The target is the RovC-like DNA-binding domain-containing protein from Alphaproteobacteria, annotated as a type VI secretion system transcription factor; the sequence here may be just one domain of it. The site is mostly helical, with a few loop residues, and mixes hydrophobic and charged side chains.

Target sequence: MNPRDHPALWSPDTAPDVVIVEVADPSLAIPLQPDAEPLVESATITERNLVYAQGTARLRLCLRLVPTRAVPAFSIPCDANCALRLAAAARLQRVTRERRSPLDVTAMPTRNQRIRFTRFLAIHDALEAGASPRDLAFGLVMPNHRPIAGAVWKGSSERRQVLRLIADARRLVASGYRKLLLHR

The starting binder, a 93-residue miniprotein: MSDFEEFVDAFDEDIKEKYRDEFESILESVESSGPDNFSRETREEMDRFLESLEEDFKARGISTSILSFIRKMAKKNPKFFSSLLLIFRILFS

A model of the two together, with the target as the first chain:
Amino acid sequence: MNPRDHPALWSPDTAPDVVIVEVADPSLAIPLQPDAEPLVESATITERNLVYAQGTARLRLCLRLVPTRAVPAFSIPCDANCALRLAAAARLQRVTRERRSPLDVTAMPTRNQRIRFTRFLAIHDALEAGASPRDLAFGLVMPNHRPIAGAVWKGSSERRQVLRLIADARRLVASGYRKLLLHR
Amino acid sequence: MSDFEEFVDAFDEDIKEKYRDEFESILESVESSGPDNFSRETREEMDRFLESLEEDFKARGISTSILSFIRKMAKKNPKFFSSLLLIFRILFS
């Protein structure tokens, strides 16, 4: 088979934005496939190649046979194209309706995840800008609460709540989540 | 419902459609300038964007407390500005 006959559909060397997914059976649908019919579909013994419309762009999916793969998995080689393939996988997950991972916050976040990430990012970034825990308490966390100061503040449950949220926000940032979100 | 929940919920399809192009323009300007060297024009554009959102929230009866805090922090320290873009990228997703 001449590779030239099919280079634009699934070749990693000519289309590094093809999302490669290892599956036990390429003929079966997987949760990551868009609901729409593919524009192009072709198959070999070991691969099933699919192209979907996405507005003016294309989503290219290659289902690769790995007989021992009980759960579908992205194949993202750790080479110079790794970032491009991660971005392509994130785009695929964003356009499929109900498939999410913690690392793909911007594609399909639940309401609770949107609230959680927005709060923690706002807390962390306000601290970097010079806000005190008290400023956060009465500017972001509990803006309708009567402000407390001095010894009453230092012993308050409100202060303890804010310090806990600050600790959570720092853990989120330490995980590298910001860099992943910015590059998508 | 807390003010954070109301703030996040305020970004419905109507708000997203109305402001997406303006937000994308700001993102492009920041990408070309780099995160540490925001132009005065880009900072003014973000401030106008936030002001417009605040006015829409008031017109809809939505609390502006979170937007007001965010706007104050962005004026106080320009480095908060780039971090704010990540928050809005989540909200517009």
């Amino acid at each position: 088979m001449n590779p030239r006959d099919h280079p634009a559909l699934w070749s990693p060397d000519t289309a590094p934005d093809v999302v490669i997914v290892e599956v036990a059976d390429p003929s079966l649908a997987i949760p990551l496939q868009p609901d729409a019919e593919p524009l192009v579909e072709s198959a070999t013994i070991t691969e099933r190649n699919l192209v979907y419309a996405q507005g003016t762009a294309r989503l290219r999916l290659c289902l690769r046979l790995v007989p021992t793969r009980a759960v579908p998995a992205f194949s993202i080689p750790c080479d110079a194209n790794c970032a491009l393939r991660l971005a392509a996988a994130a785009r695929l997950q964003r356009v499929t309706r109900e498939r999410r991972s913690p690392l793909d916050v911007t594609a399909m976040p639940t309401r609770n995840q949107r609230i959680r990430f927005t709060r923690f990012l706002a807390i962390h970034d306000a601290l970097e800008a010079g806000a005190s825990p008290r400023d956060l308490a009465f500017g972001l966390v509990m803006p309708n609460h009567r402000p407390i100061a001095g010894a009453v503040w230092k012993g308050s449950s409100e202060r303890r709540q804010v310090l806990r949220l600050i600790a959570d926000a720092r853990r989120l940032v330490a995980s590298g989540y910001r860099k992943l979100l910015l590059h998508r | 419902m807390s003010d954070f929940e109301e703030f996040v919920d305020a970004f419905d399809e109507d708000i997203k459609e109305k402001y997406r192009d303006e937000f994308e323009s700001i993102l492009e300007s920041v990408e070309s300038s780099g995160p540490d060297n925001f132009s005065r024009e880009t900072r003014e554009e973000m401030d106008r964007f936030l002001e417009s959102l605040e006015e829409d929230f008031k017109a809809r009866g939505i609390s502006t407390s979170i937007l007001s805090f965010i706007r104050k922090m962005a004026k106080k320290n320009p480095k908060f500005f780039s971090s704010l873009l990540l928050i809005f990228r989540i909200l517009f997703s």

All structures and effects on binding here come from prediction, with nothing measured at the bench. Each mutant is made from, and compared with, the best design so far, which we call the template.

## Positions 69, 86 and 87

With phenylalanine 69 to tyrosine, leucine 86 to methionine and isoleucine 87 to leucine, the complex is predicted to be less stable. Neither this mutant nor the starting binder settles into a reliable pose, so there are no contacts to explain the difference. The starting binder remains the template.

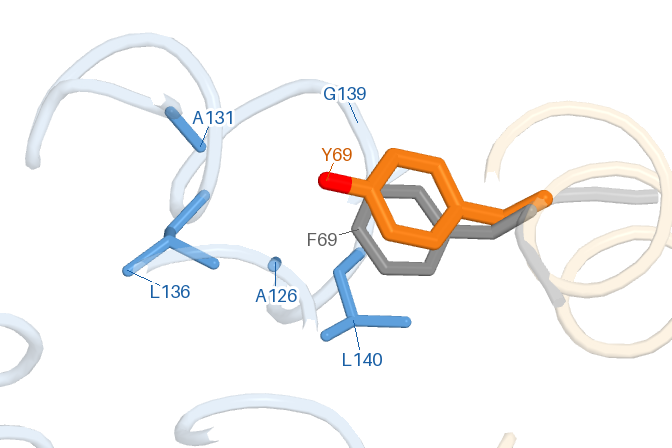
Phenylalanine 69 to tyrosine near target Ala126, Ala131, Leu136, Gly139 and Leu140, with the old binder laid onto the new pose, the old side chain gray, the new one orange and target residues blue. Throughout, dashed lines are the polar contacts of just the one model drawn; a bond that most other predictions lack is treated as absent in the text.

## Position 2

After serine 2 to aspartate, the target is expected to be bound better than by the template. A credible pose now appears, in which Asp2, in the binder's N-terminal loop, forms a salt bridge with target Arg119. That charge pair plausibly helps fix the binder's orientation. This mutant becomes the template.

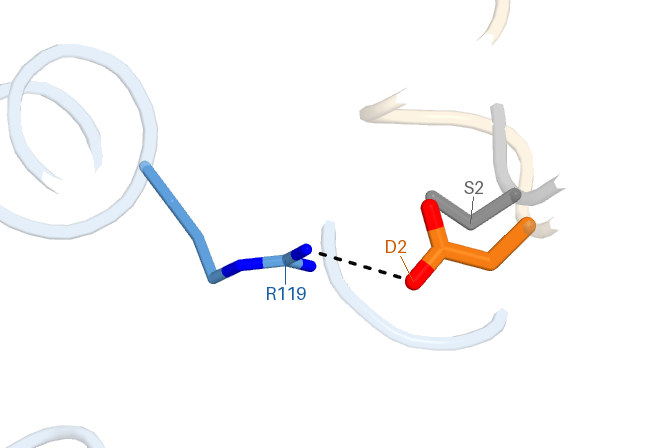
Serine 2 to aspartate, with target Arg119.

## Positions 8, 69 and 93

Next come valine 8 to serine, phenylalanine 69 to tryptophan and serine 93 to tyrosine, and the verdict is a large predicted loss. In the template, Val8 of helix 1 rests on target Ile115, Phe69 of helix 4 sits against target Ala126, Leu136, Gly139 and Leu140, and the terminal Ser93 only grazes target Arg114. The mutant has no convincing pose and is dropped. Serine may give up a hydrophobic contact, or tryptophan may crowd its patch, but we cannot separate the changes.

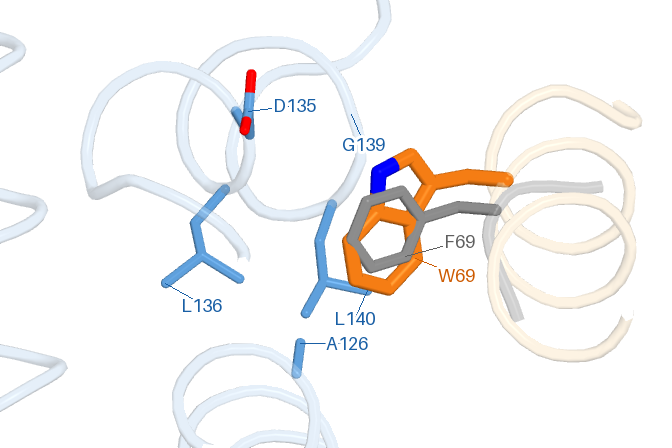
Phenylalanine 69 to tryptophan, with target Ala126, Asp135, Leu136, Gly139 and Leu140.

## Positions 4, 69 and 80

Following phenylalanine 4 to aspartate, phenylalanine 69 to leucine and phenylalanine 80 to valine, the modelled complex is far less stable. Besides the Phe69 contacts, the template has Phe4 of helix 1 on target Thr118, Arg119 and Leu140, and Phe80 of helix 5 on target Asp125, Ala126 and Ala129. Replacing all three rings leaves no dependable pose, probably because so much nonpolar contact goes at once. The template stands.

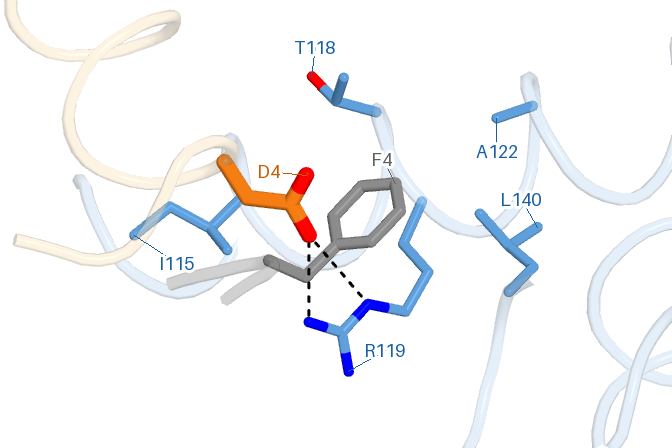
Phenylalanine 4 to aspartate, with target Ile115, Thr118, Arg119, Ala122 and Leu140.

## Position 85

With leucine 85 to serine, binding is predicted to be better than the template's. Neither side chain at this helix 5 position makes a lasting contact with the target, so the contacts do not explain the gain. Ser85 is carried forward.

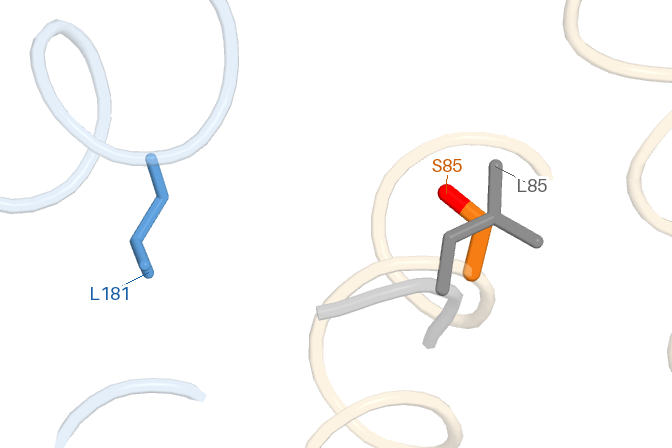
Leucine 85 to serine, with target Leu181.

## Position 2

Aspartate 2 to glutamate comes out as a predicted loss. The charge is the same, yet the salt bridge to target Arg119 disappears, and new packing of binder Leu86 on target Leu182 does not compensate. The extra methylene likely makes the carboxylate harder to hold in place. Asp2 stays.

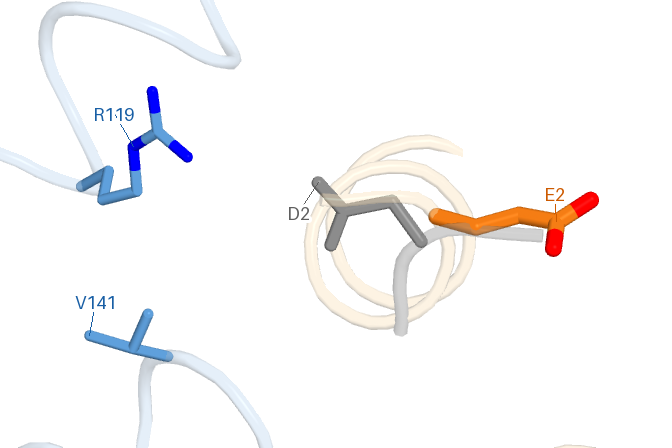
Aspartate 2 to glutamate, with target Arg119 and Val141.

## Positions 65 and 66

After serine 65 to asparagine and isoleucine 66 to leucine, both in helix 4, the computed complex is less stable. The two positions keep their partners, target Pro143 and Leu140 respectively, but things shift around them. Binder Phe4 picks up target Leu140 and binder Phe7 picks up target Thr118, while binder Asp3 loses its hydrogen bond to target Asn144 and binder Leu91 leaves Thr118. This suggests a slightly different seating, and neither change is kept.

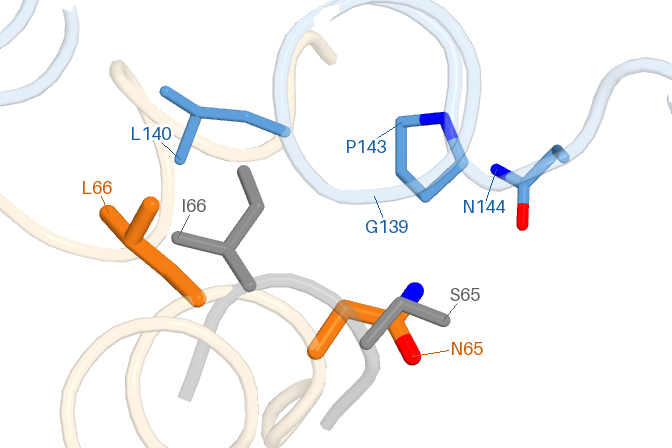
Serine 65 to asparagine and isoleucine 66 to leucine, with target Gly139, Leu140, Pro143 and Asn144.

## Position 5

With glutamate 5 to alanine, the target should be bound about as well as by the template, according to the prediction. Both residues touch target Ile115 from helix 1, so the long acidic side chain seems dispensable for that contact. The template keeps Glu5.

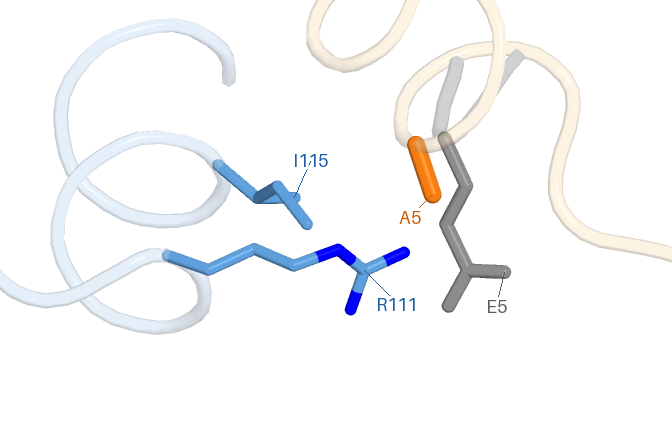
Glutamate 5 to alanine, with target Arg111 and Ile115.

## Position 5 again

For glutamate 5 to valine, the predicted verdict is a loss. Valine also lies against target Ile115, so the contacts offer no reason. Since alanine is tolerated, the missing charge is an unlikely cause; more plausibly, β-branched valine suits the helix less well than either. Glu5 remains.

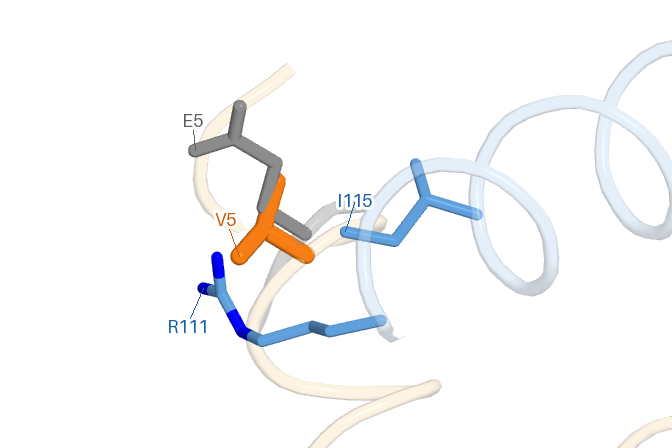
Glutamate 5 to valine, with target Arg111 and Ile115.

## Positions 3, 54 and 59

Following aspartate 3 to proline, glutamate 54 to leucine and alanine 59 to glutamate, the complex is predicted to be more stable. Pro3 keeps the packing on target Pro143 but gives up the hydrogen bond to target Asn144. Positions 54 and 59, in helix 3, have no persistent target contact before or after. Proline often suits the start of a helix and may steady helix 1, though no single change can take the credit. All three enter the template.

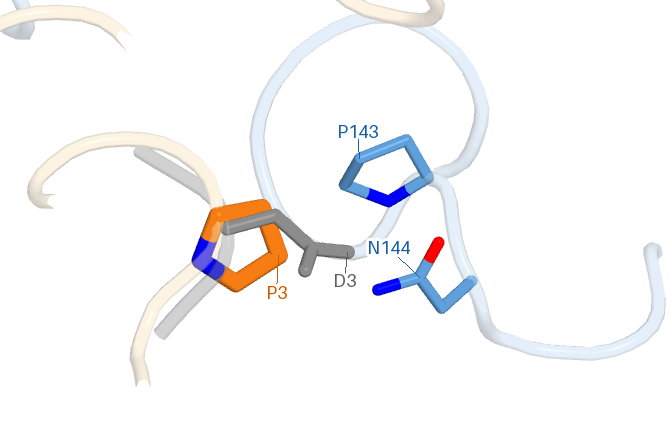
Aspartate 3 to proline, with target Pro143 and Asn144.

## Positions 1 and 90

With methionine 1 to glycine and isoleucine 90 to leucine, we expect the target to be bound better than by the template. Position 1 holds no regular contact either way. In helix 5, Ile90 leans on target Arg114, whereas Leu90 meets target Phe117, Thr118 and Leu181, a more hydrophobic setting that its shape may reach more easily. Binder Lys79 also gains packing and a salt bridge with target Glu128. Neither change is tested alone, and both are kept.

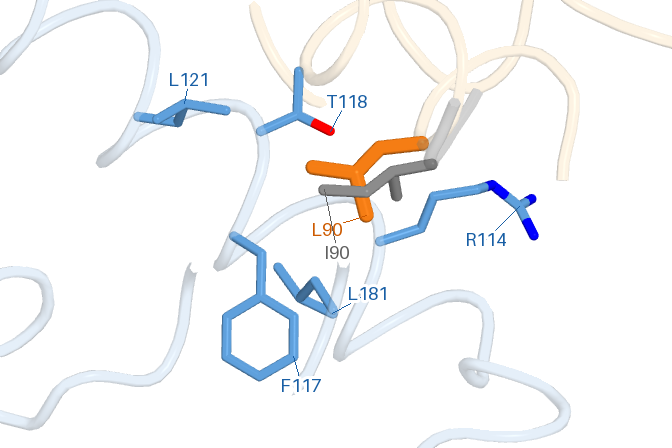
Isoleucine 90 to leucine, with target Arg114, Phe117, Thr118, Leu121 and Leu181.

## Position 66

Isoleucine 66 to leucine, now on its own, gives a large predicted loss. In this template Ile66 touches both target Leu140 and Pro143, and leucine keeps only Leu140. As in the earlier double mutant, binder Phe4 and Phe7 gain contacts and binder Leu91 comes off target Thr118. Binder Phe80 also gains target Ala129, while binder Lys79 stops packing on target Glu128. Moving the side chain's branch point appears to reseat the wider interface, so Ile66 stays.

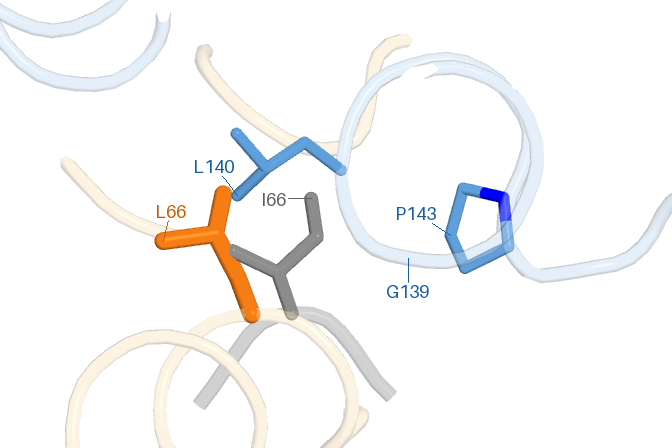
Isoleucine 66 to leucine, with target Gly139, Leu140 and Pro143.

## Position 86

After leucine 86 to lysine, the modelled complex is less stable. From helix 5, Leu86 nestles among target Leu121, Arg178, Leu181 and Leu182. Lysine packs only on Leu182 and brings its positive charge near Arg178, so lost hydrophobic contact and repulsion probably both contribute. The template is unchanged.

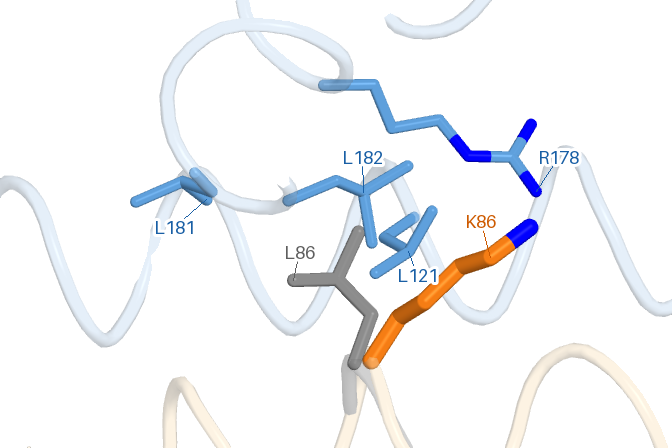
Leucine 86 to lysine, with target Leu121, Arg178, Leu181 and Leu182.

## Positions 4, 85 and 86

With phenylalanine 4 to tryptophan, serine 85 to leucine and leucine 86 to lysine, predicted binding is worse than the template's. Trp4 keeps target Thr118 and Arg119, adds Ile115 and Ala122, and hydrogen-bonds to Thr118 and the Ile115 backbone. Binder Ile87 gains target Thr118, and the backbone of binder Leu90 bonds to target Arg114. However, Lys86 again sits near target Arg178, binder Lys79 loses target Glu128 entirely, and Leu85, still without a stable contact, undoes an earlier gain. With two unfavorable companions, tryptophan's own effect stays unknown. None is kept.

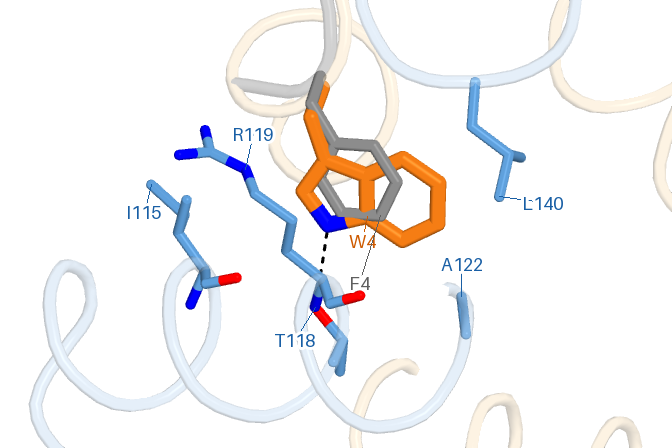
Phenylalanine 4 to tryptophan, the old binder laid onto the new pose, with target Ile115, Thr118, Arg119, Ala122 and Leu140.

## Position 35

Proline 35 to glycine is predicted to be roughly neutral. This binder loop position has no sustained target contact with either residue, and a new contact between binder Ser93 and target Pro109 makes no evident difference. Pro35 stays.

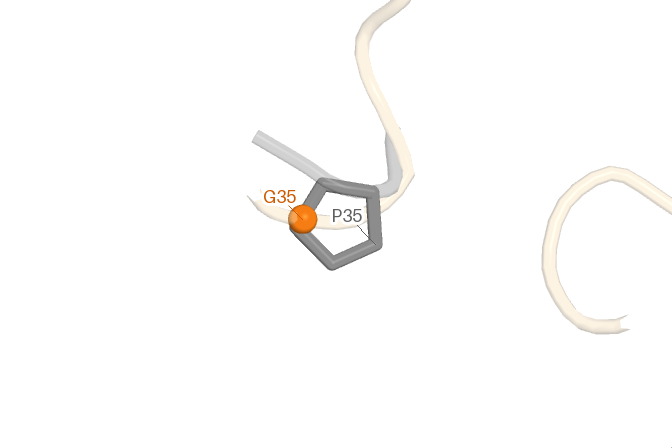
Proline 35 to glycine, with no target residue near enough to draw.

## What the target wants

The best design carries Gly1, Asp2, Pro3, Leu54, Glu59, Ser85 and Leu90. It is predicted to bind far better than the starting binder, with a confidently modelled interface.

Final sequence: GDPFEEFVDAFDEDIKEKYRDEFESILESVESSGPDNFSRETREEMDRFLESLLEDFKERGISTSILSFIRKMAKKNPKFFSSLSLIFRLLFS

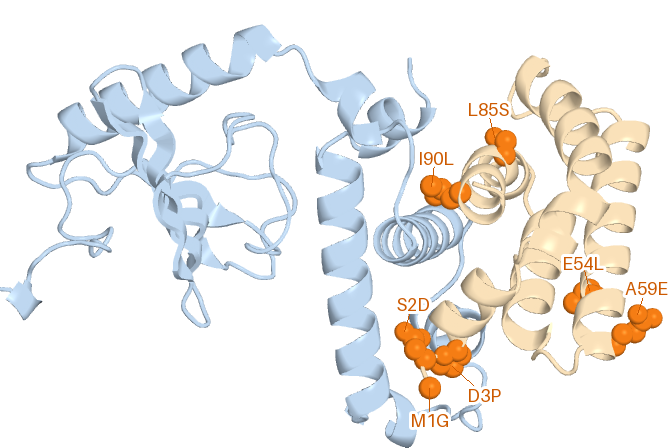
The whole final complex, with the target pale blue, the binder pale orange and side chains that differ from the start as orange spheres.

The predictions favor a largely hydrophobic face built from binder helices 1, 4 and 5. Helix 1 places Phe4 on target Thr118 and Arg119, and Val8 on target Ile115. Helix 4 sets β-branched Ile66 on target Leu140 and Pro143, with Phe69 alongside. Helix 5 supplies Phe80 against target Asp125 and Ala126, and leucines at 86 and 90 for the patch around target Leu181. The case for positions 4, 8, 69 and 80 rests on contacts and combined changes only.

Polar pairs complete the modelled interface. The best supported is the short aspartate at binder position 2 facing target Arg119. Binder Glu5 and Asp9 also pair with target Arg111, binder Lys79 with target Glu128, and binder Ser83 hydrogen-bonds to target Asp125.

The predictions argue against a positive charge at binder position 86, valine at 5, leucine at 85 and replacing the three interface phenylalanines together. They also disfavor two swaps that look conservative, glutamate at 2 and leucine at 66, where side-chain length and branching seem to matter even when charge or hydrophobicity is preserved.